Side-chain substitutions in a minibinder designed against a HIT domain-containing protein

Target, a HIT domain-containing protein or one domain of it: MDHWKQNRIKTAQQQQNPMVMARMRTGFAVIGDTQFLPGYCVLLPDEEYPSLEALPYQKRSDYLLDMSLIGDAILHVCKPIRVNYSIYGNTDAFLHAHIFPRYSWEPEERIPYPVWQYPKQNWTDENEQFQENKHGGLRAELTNHLHILMKDAY

Starting design, an 87-residue minibinder: SARLTQEEIVRRLDRVFDELERLISQADANSPQIRRFRDAIEEIARRVREAIAEGSSSAEFLIFLAERILKVAKEYVAEERRRRRRS

Structure prediction before any mutation:
Amino acid sequence: MDHWKQNRIKTAQQQQNPMVMARMRTGFAVIGDTQFLPGYCVLLPDEEYPSLEALPYQKRSDYLLDMSLIGDAILHVCKPIRVNYSIYGNTDAFLHAHIFPRYSWEPEERIPYPVWQYPKQNWTDENEQFQENKHGGLRAELTNHLHILMKDAY
Amino acid sequence: SARLTQEEIVRRLDRVFDELERLISQADANSPQIRRFRDAIEEIARRVREAIAEGSSSAEFLIFLAERILKVAKEYVAEERRRRRRS
Repeated sequence: MDHWKQNRIKTAQQQQNPMVMARMRTGFAVIGDTQFLPGYCVLLPDEEYPSLEALPYQKRSDYLLDMSLIGDAILHVCKPIRVNYSIYGNTDAFLHAHIFPRYSWEPEERIPYPVWQYPKQNWTDENEQFQENKHGGLRAELTNHLHILMKDAY
Repeated sequence: SARLTQEEIVRRLDRVFDELERLISQADANSPQIRRFRDAIEEIARRVREAIAEGSSSAEFLIFLAERILKVAKEYVAEERRRRRRS
């Protein structure tokens, strides 16, 4: 049972969330639970907020910069065609941002469409879940580059 | 975490290319999707060689990425073969 999945922000605050790559200005960069698109990351806010609009304007601006810095790290390390950014809240009803790399080798019928149109099998395949022995190097490269970017941006 | 040796990395990369060639022989040679798989794996091979030459730890992640691409290629070829048999 993975306790950090029950409250990802609280465990990140307590330094008990193993998926955290870095504390950023407005939250925590975390490696995504599934890696069928390798390099998928999430930006958790530093506290639980119901939505993007709940952030005061300055913090909202800083949050969007932090989100895009994660995208820059993905571009550098993973070299995708582009990055997709999305903020929802329908299922997990709190602010968090998804940062997905999109690749030239994705199936042709998937490339022009949003990631959520991938079949359930991609999301639940145990072989594509984050595993230290498979994805640890990727996490480390993203983490290292993200720290460089933060020094430049902040 | 355990790191792969240089010899293990090269061996796995060679295996990826061997399997890719076998898949291409089973596919429509003119498929743009096949070209994209090949180009992506070839670019990763270049990055692996650079990482090894520089002593960079990124070669291990890159091999895993190549293997991920090969898995997608296998699924593509299997689906294309099913589609051709039905037509």

The site combines a target loop running from Ser104 to Glu108 with nearby residues that include Phe36, Pro38, Val77, Lys79, Asp125 and Glu128, and a helical stretch bearing Lys134, Gly137, Leu138 and Glu141. The binder meets this surface with its second and third helices. All structures and effects described here come from computation, and none has been measured.

Step 1 introduces Q33Y in helix 2. The binder's Gln33 hydrogen bonds to the backbone of target Glu106 and Glu108 and rests against Pro107 and Glu108. The substitution is computed to be unfavorable, and the starting design stays. Tyrosine keeps these contacts and adds a hydrogen bond to the Trp105 backbone, but the binder's Arg36 loses its salt bridge to Glu108. The bulky ring may disturb that neighboring charge pair.

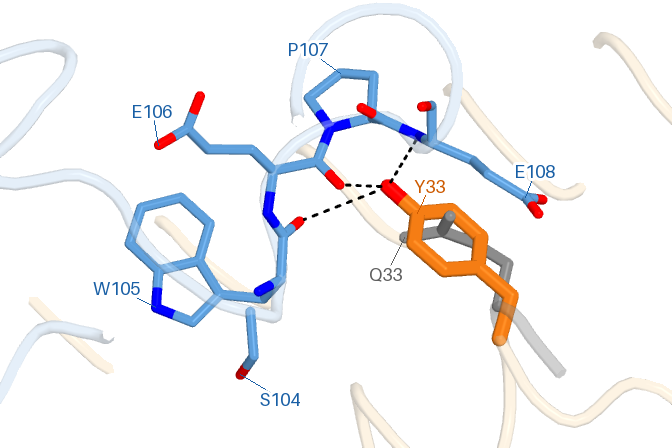
Q33Y beside target residues Ser104 to Glu108, with the old side chain in gray, the new one in orange and the target's residues in blue. Throughout, dashed lines are the polar contacts of just the one model drawn; a bond that most other predictions lack is treated as absent in the text.

Step 2 makes A40Y, also in helix 2, where the small alanine lies against target Trp105. The variant ranks far lower and is dropped. Its placement on the target is too uncertain for contacts to be assigned. A plausible explanation is that the space next to Trp105 cannot hold an aromatic ring.

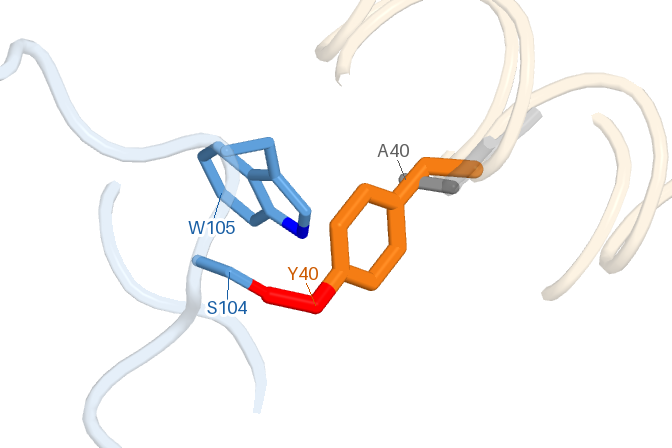
A40Y with target Ser104 and Trp105.

Step 3 tests R47P. Arg47, further along helix 2, hydrogen bonds to the backbone of target Val77 and touches Lys79. The calculation strongly disfavors the change, so arginine stays. Again no reliable bound arrangement emerges. Proline cannot supply the side-chain hydrogen bond and, lacking a backbone NH, probably distorts the helix as well.

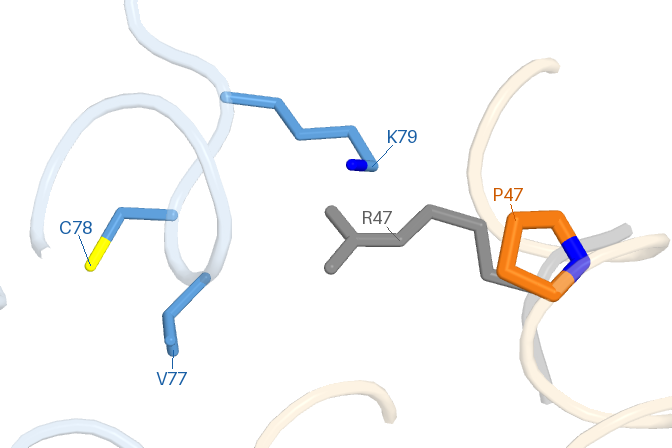
R47P with target Val77, Cys78 and Lys79.

Step 4 brings F61W to helix 3, where phenylalanine sits against target Gly137 and Leu138. This variant is predicted to bind more tightly and becomes the best design so far. Tryptophan keeps both contacts and hydrogen bonds to target Glu141. Elsewhere in the binder, Ser58 also gains a hydrogen bond to Glu141 and Leu65 reaches Trp105, while Gln33 eases away from Glu108 without losing its backbone hydrogen bond. The indole seems well matched to this spot: its face can cover the flat surface at a glycine, and its NH can serve the adjacent carboxylate.

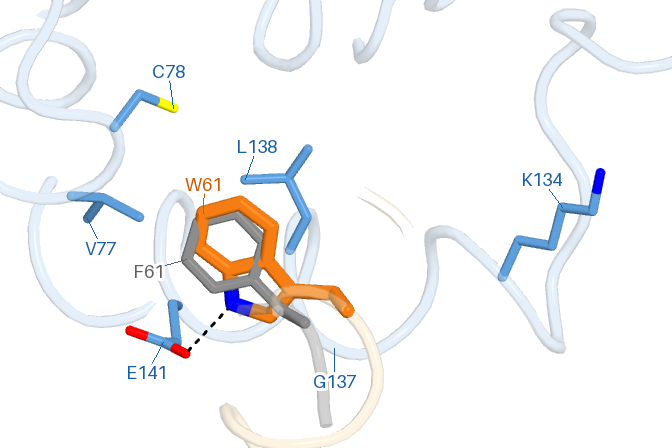
F61W with target Val77, Lys134, Gly137, Leu138 and Glu141.

Step 5 applies R36Y to the Trp61 design. In helix 2, Arg36 forms a salt bridge with target Glu108, lies along Ser104 and hydrogen bonds to the Ser104 backbone. The substitution is predicted to impair binding severely and is discarded. Tyrosine only grazes Ser104. The binder also loses the hydrogen bonds from Gln33 to the Glu108 backbone and from Arg68 to the Phe36 backbone, along with the salt bridge from Lys71 to Glu128. A long, positively charged side chain appears to anchor this acidic loop in a way that a neutral ring cannot.

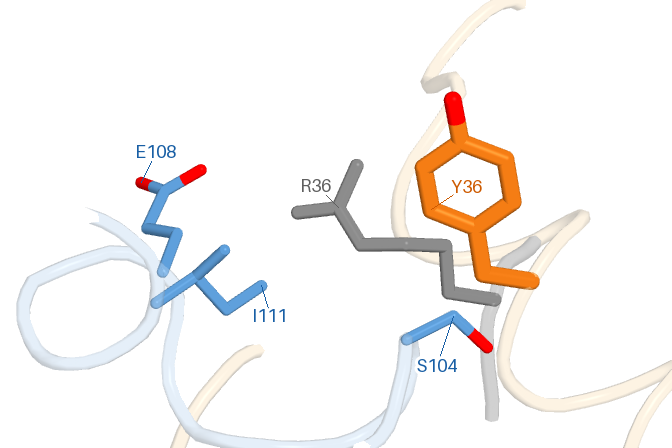
R36Y with target Ser104, Glu108 and Ile111.

Step 6 examines I69M in helix 3, at an isoleucine that contacts target Trp105. The variant ranks lower than the best design so far, and Ile69 remains. Methionine touches the same tryptophan, so the contacts do not explain the difference. The compact, branched isoleucine may simply fit the ring better than a flexible chain.

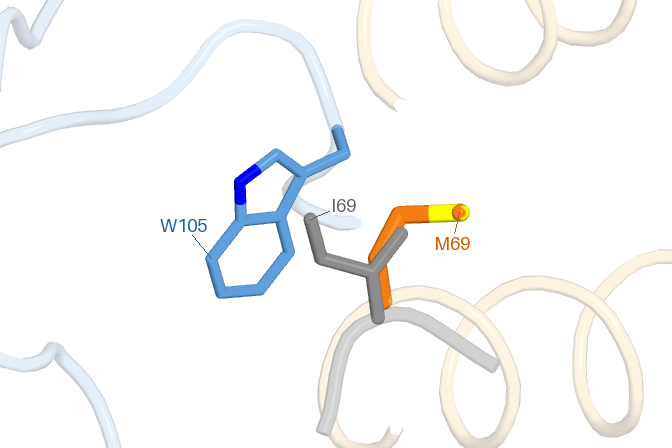
I69M with target Trp105.

Step 7 tries A40L, again at the alanine facing target Trp105. The result is computed to be highly unfavorable, and leucine is not adopted. It still touches Trp105, but the binder's Gln33 and Arg36 lose their hydrogen bonds to the backbone of Glu108 and Ser104, respectively, and Leu65 leaves target Pro38. As with tyrosine, the likely trouble is bulk, which could lever helix 2 away from the loop.

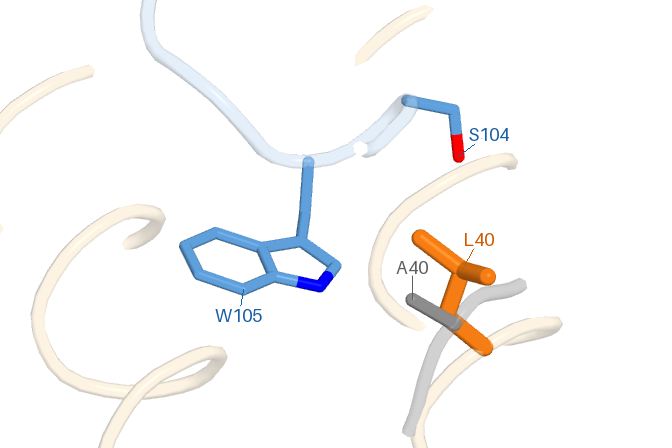
A40L with target Ser104 and Trp105.

Step 8 makes F64L in helix 3, where the phenyl ring lies against target Lys134. The variant is predicted to bind more weakly and is set aside. Leucine maintains the Lys134 contact, while the binder's Arg36 loses its hydrogen bond to Ser104 and Lys71 its salt bridge to Glu128. A flat ring may offer the long lysine side chain a better surface than a branched aliphatic group does.

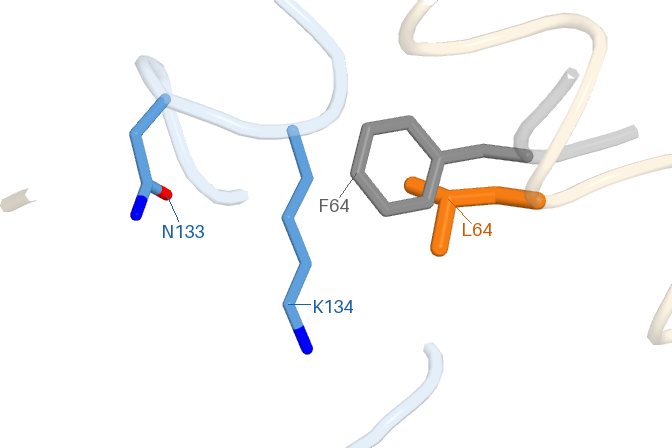
F64L with target Asn133 and Lys134.

Step 9 introduces Q33N, shortening the glutamine that hydrogen bonds to the backbone of target Glu106 and Glu108. The ranking is essentially unchanged, and Gln33 is retained. Asparagine touches Glu108 and hydrogen bonds to it, the binder's Arg36 picks up the Glu106 backbone, and Lys71 loses its pairing with Glu128. With Arg36 apparently compensating, the loop seems to accept either amide more readily than tyrosine.

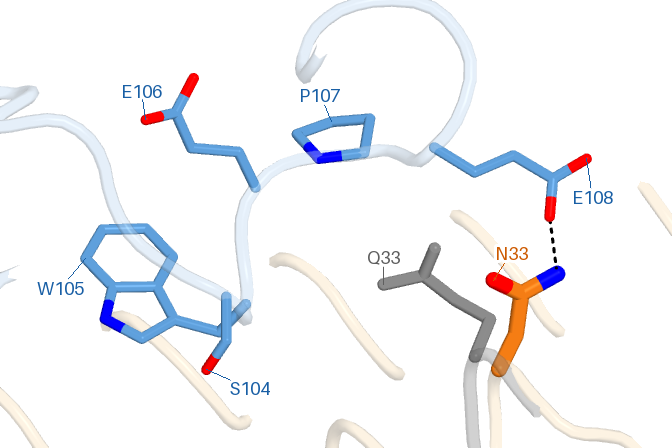
Q33N with target residues Ser104 to Glu108.

Step 10 tests R47K, replacing the arginine that reaches the target's Val77 backbone and Lys79. The calculation disfavors it, and Arg47 is kept. Lysine makes no hydrogen bond to Val77 and has only marginal contact with Lys79, and the salt bridge from binder Lys71 to Glu128 is again absent. Since the charge is conserved, arginine's advantage probably lies in the reach and hydrogen bonding of its guanidinium group.

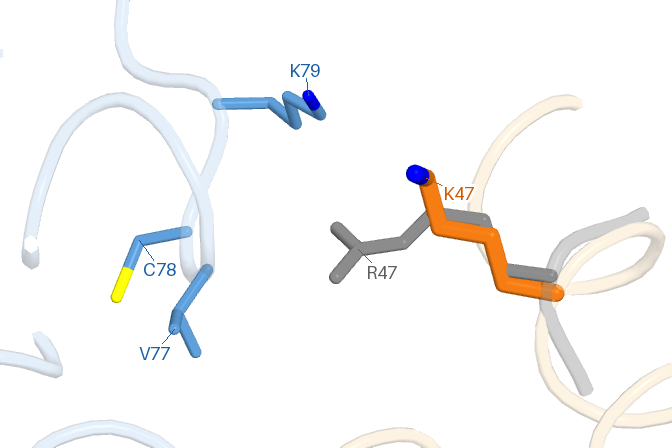
R47K with target Val77, Cys78 and Lys79.

Step 11 places I69K at the isoleucine next to target Trp105. Predicted binding is much weaker, and the substitution is rejected. Lysine still touches the tryptophan, and the binder's Arg47 gains a hydrogen bond to the Cys78 backbone. However, Gln33, Trp61 and Arg68 lose their hydrogen bonds to target Glu108, Glu141 and Phe36, respectively. Lysine shares methionine's flexibility and also brings a charge into a nonpolar contact, which may account for its larger penalty.

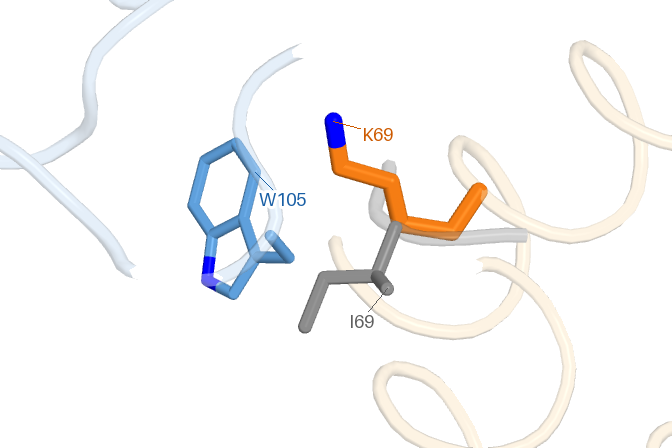
I69K with target Trp105.

Step 12 makes L65V in helix 3, where leucine contacts target Pro38 and Trp105. The substitution is predicted to improve binding, and the design with Trp61 and Val65 becomes the best design so far. Valine keeps Pro38 but no longer reaches Trp105, and no new contact accounts for the gain. The shorter side chain may relieve crowding and let the helix settle more comfortably.

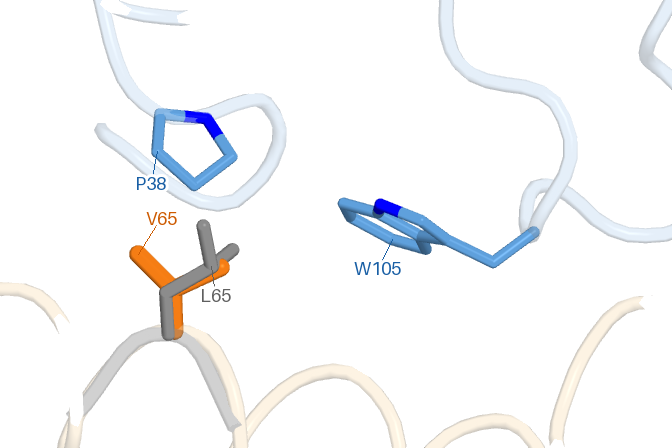
L65V with target Pro38 and Trp105.

Step 13 introduces E79R toward the end of helix 3, where the binder's glutamate has no persistent contact with the target. The computed effect is about neutral, so Glu79 stays. Arginine does form a salt bridge with target Glu109. A pair at the rim of an interface is likely to be exposed to water, where it may contribute little.

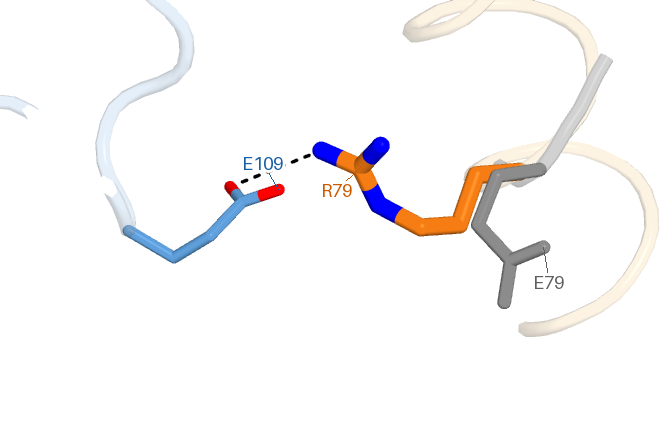
E79R with target Glu109.

Step 14 applies A40Y to the design carrying Trp61 and Val65, replacing the alanine beside target Trp105. The variant ranks far lower, and alanine is retained. This time contacts can be assigned: tyrosine touches target Tyr103 and Trp105 and hydrogen bonds to the Cys78 backbone. Meanwhile the binder's Gln33 and Arg68 lose their hydrogen bonds to the backbone of Glu108 and Phe36, and Lys71 separates from Glu128. The ring seems to win its own contacts by displacing others, consistent with a position that has little spare room.

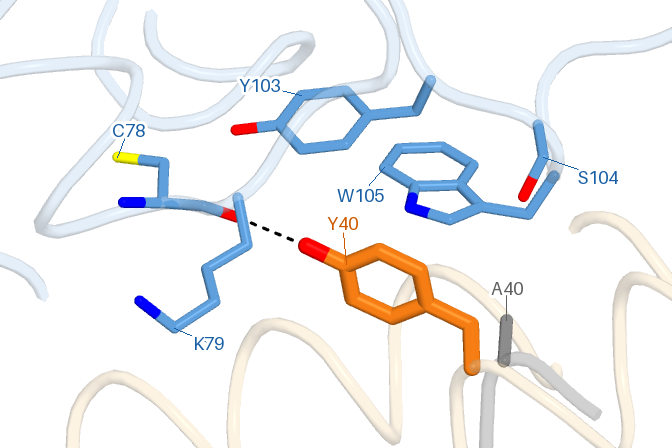
A40Y with target Cys78, Lys79, Tyr103, Ser104 and Trp105.

Step 15 tests F64H, at the ring that lies against target Lys134. Predicted binding stays about the same, and Phe64 is kept. Histidine preserves the Lys134 contact, supporting the idea that a flat ring suits this position. The salt bridge between binder Lys71 and target Glu128 disappears here, as it does with Q33N, so its loss alone is unlikely to explain the penalty for leucine.

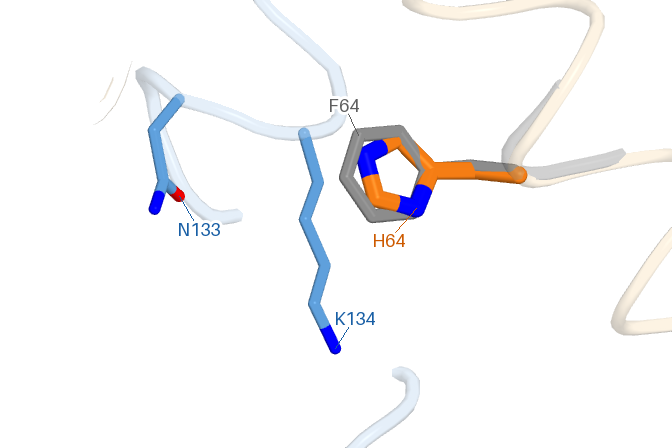
F64H with target Asn133 and Lys134.

The best design overall carries F61W and L65V and ranks far higher than the starting design, with a confidently modelled interface. Its sequence is: SARLTQEEIVRRLDRVFDELERLISQADANSPQIRRFRDAIEEIARRVREAIAEGSSSAEWLIFVAERILKVAKEYVAEERRRRRRS

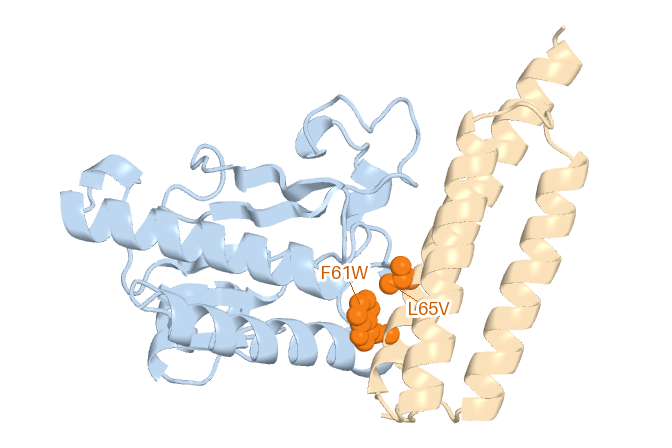
The final complex, with the target in pale blue, the binder in pale orange and the side chains that differ from the start as orange spheres.

The predictions favor a close, nonpolar fit around target Trp105, supplied by the binder's Phe37, Ala40, Ile69 and Val72. Position 40 does best small, and position 69 prefers isoleucine to methionine or lysine. Nearby, valine is favored over leucine at position 65, against target Pro38. Position 61 benefits from tryptophan, which in the final model covers target Val77, Gly137 and Leu138 and joins Ser58 in hydrogen bonding to Glu141. Position 64 suits a flat ring, phenylalanine or histidine, against Lys134.

Around this core, the calculations favor an amide at binder position 33 for the loop around Glu108, arginine at 36 for Glu108 and Ser104, and arginine at 47 for the Val77 backbone. The binder's Arg68 pairs with Glu128, and Lys71 with Asp125 and Glu128, although neither position is varied here. The changes predicted to be most damaging are bulk at 40, charge at 69, proline at 47 and tyrosine in place of Arg36. Added contacts are no guarantee of improvement, particularly when they lie at the rim or displace existing interactions.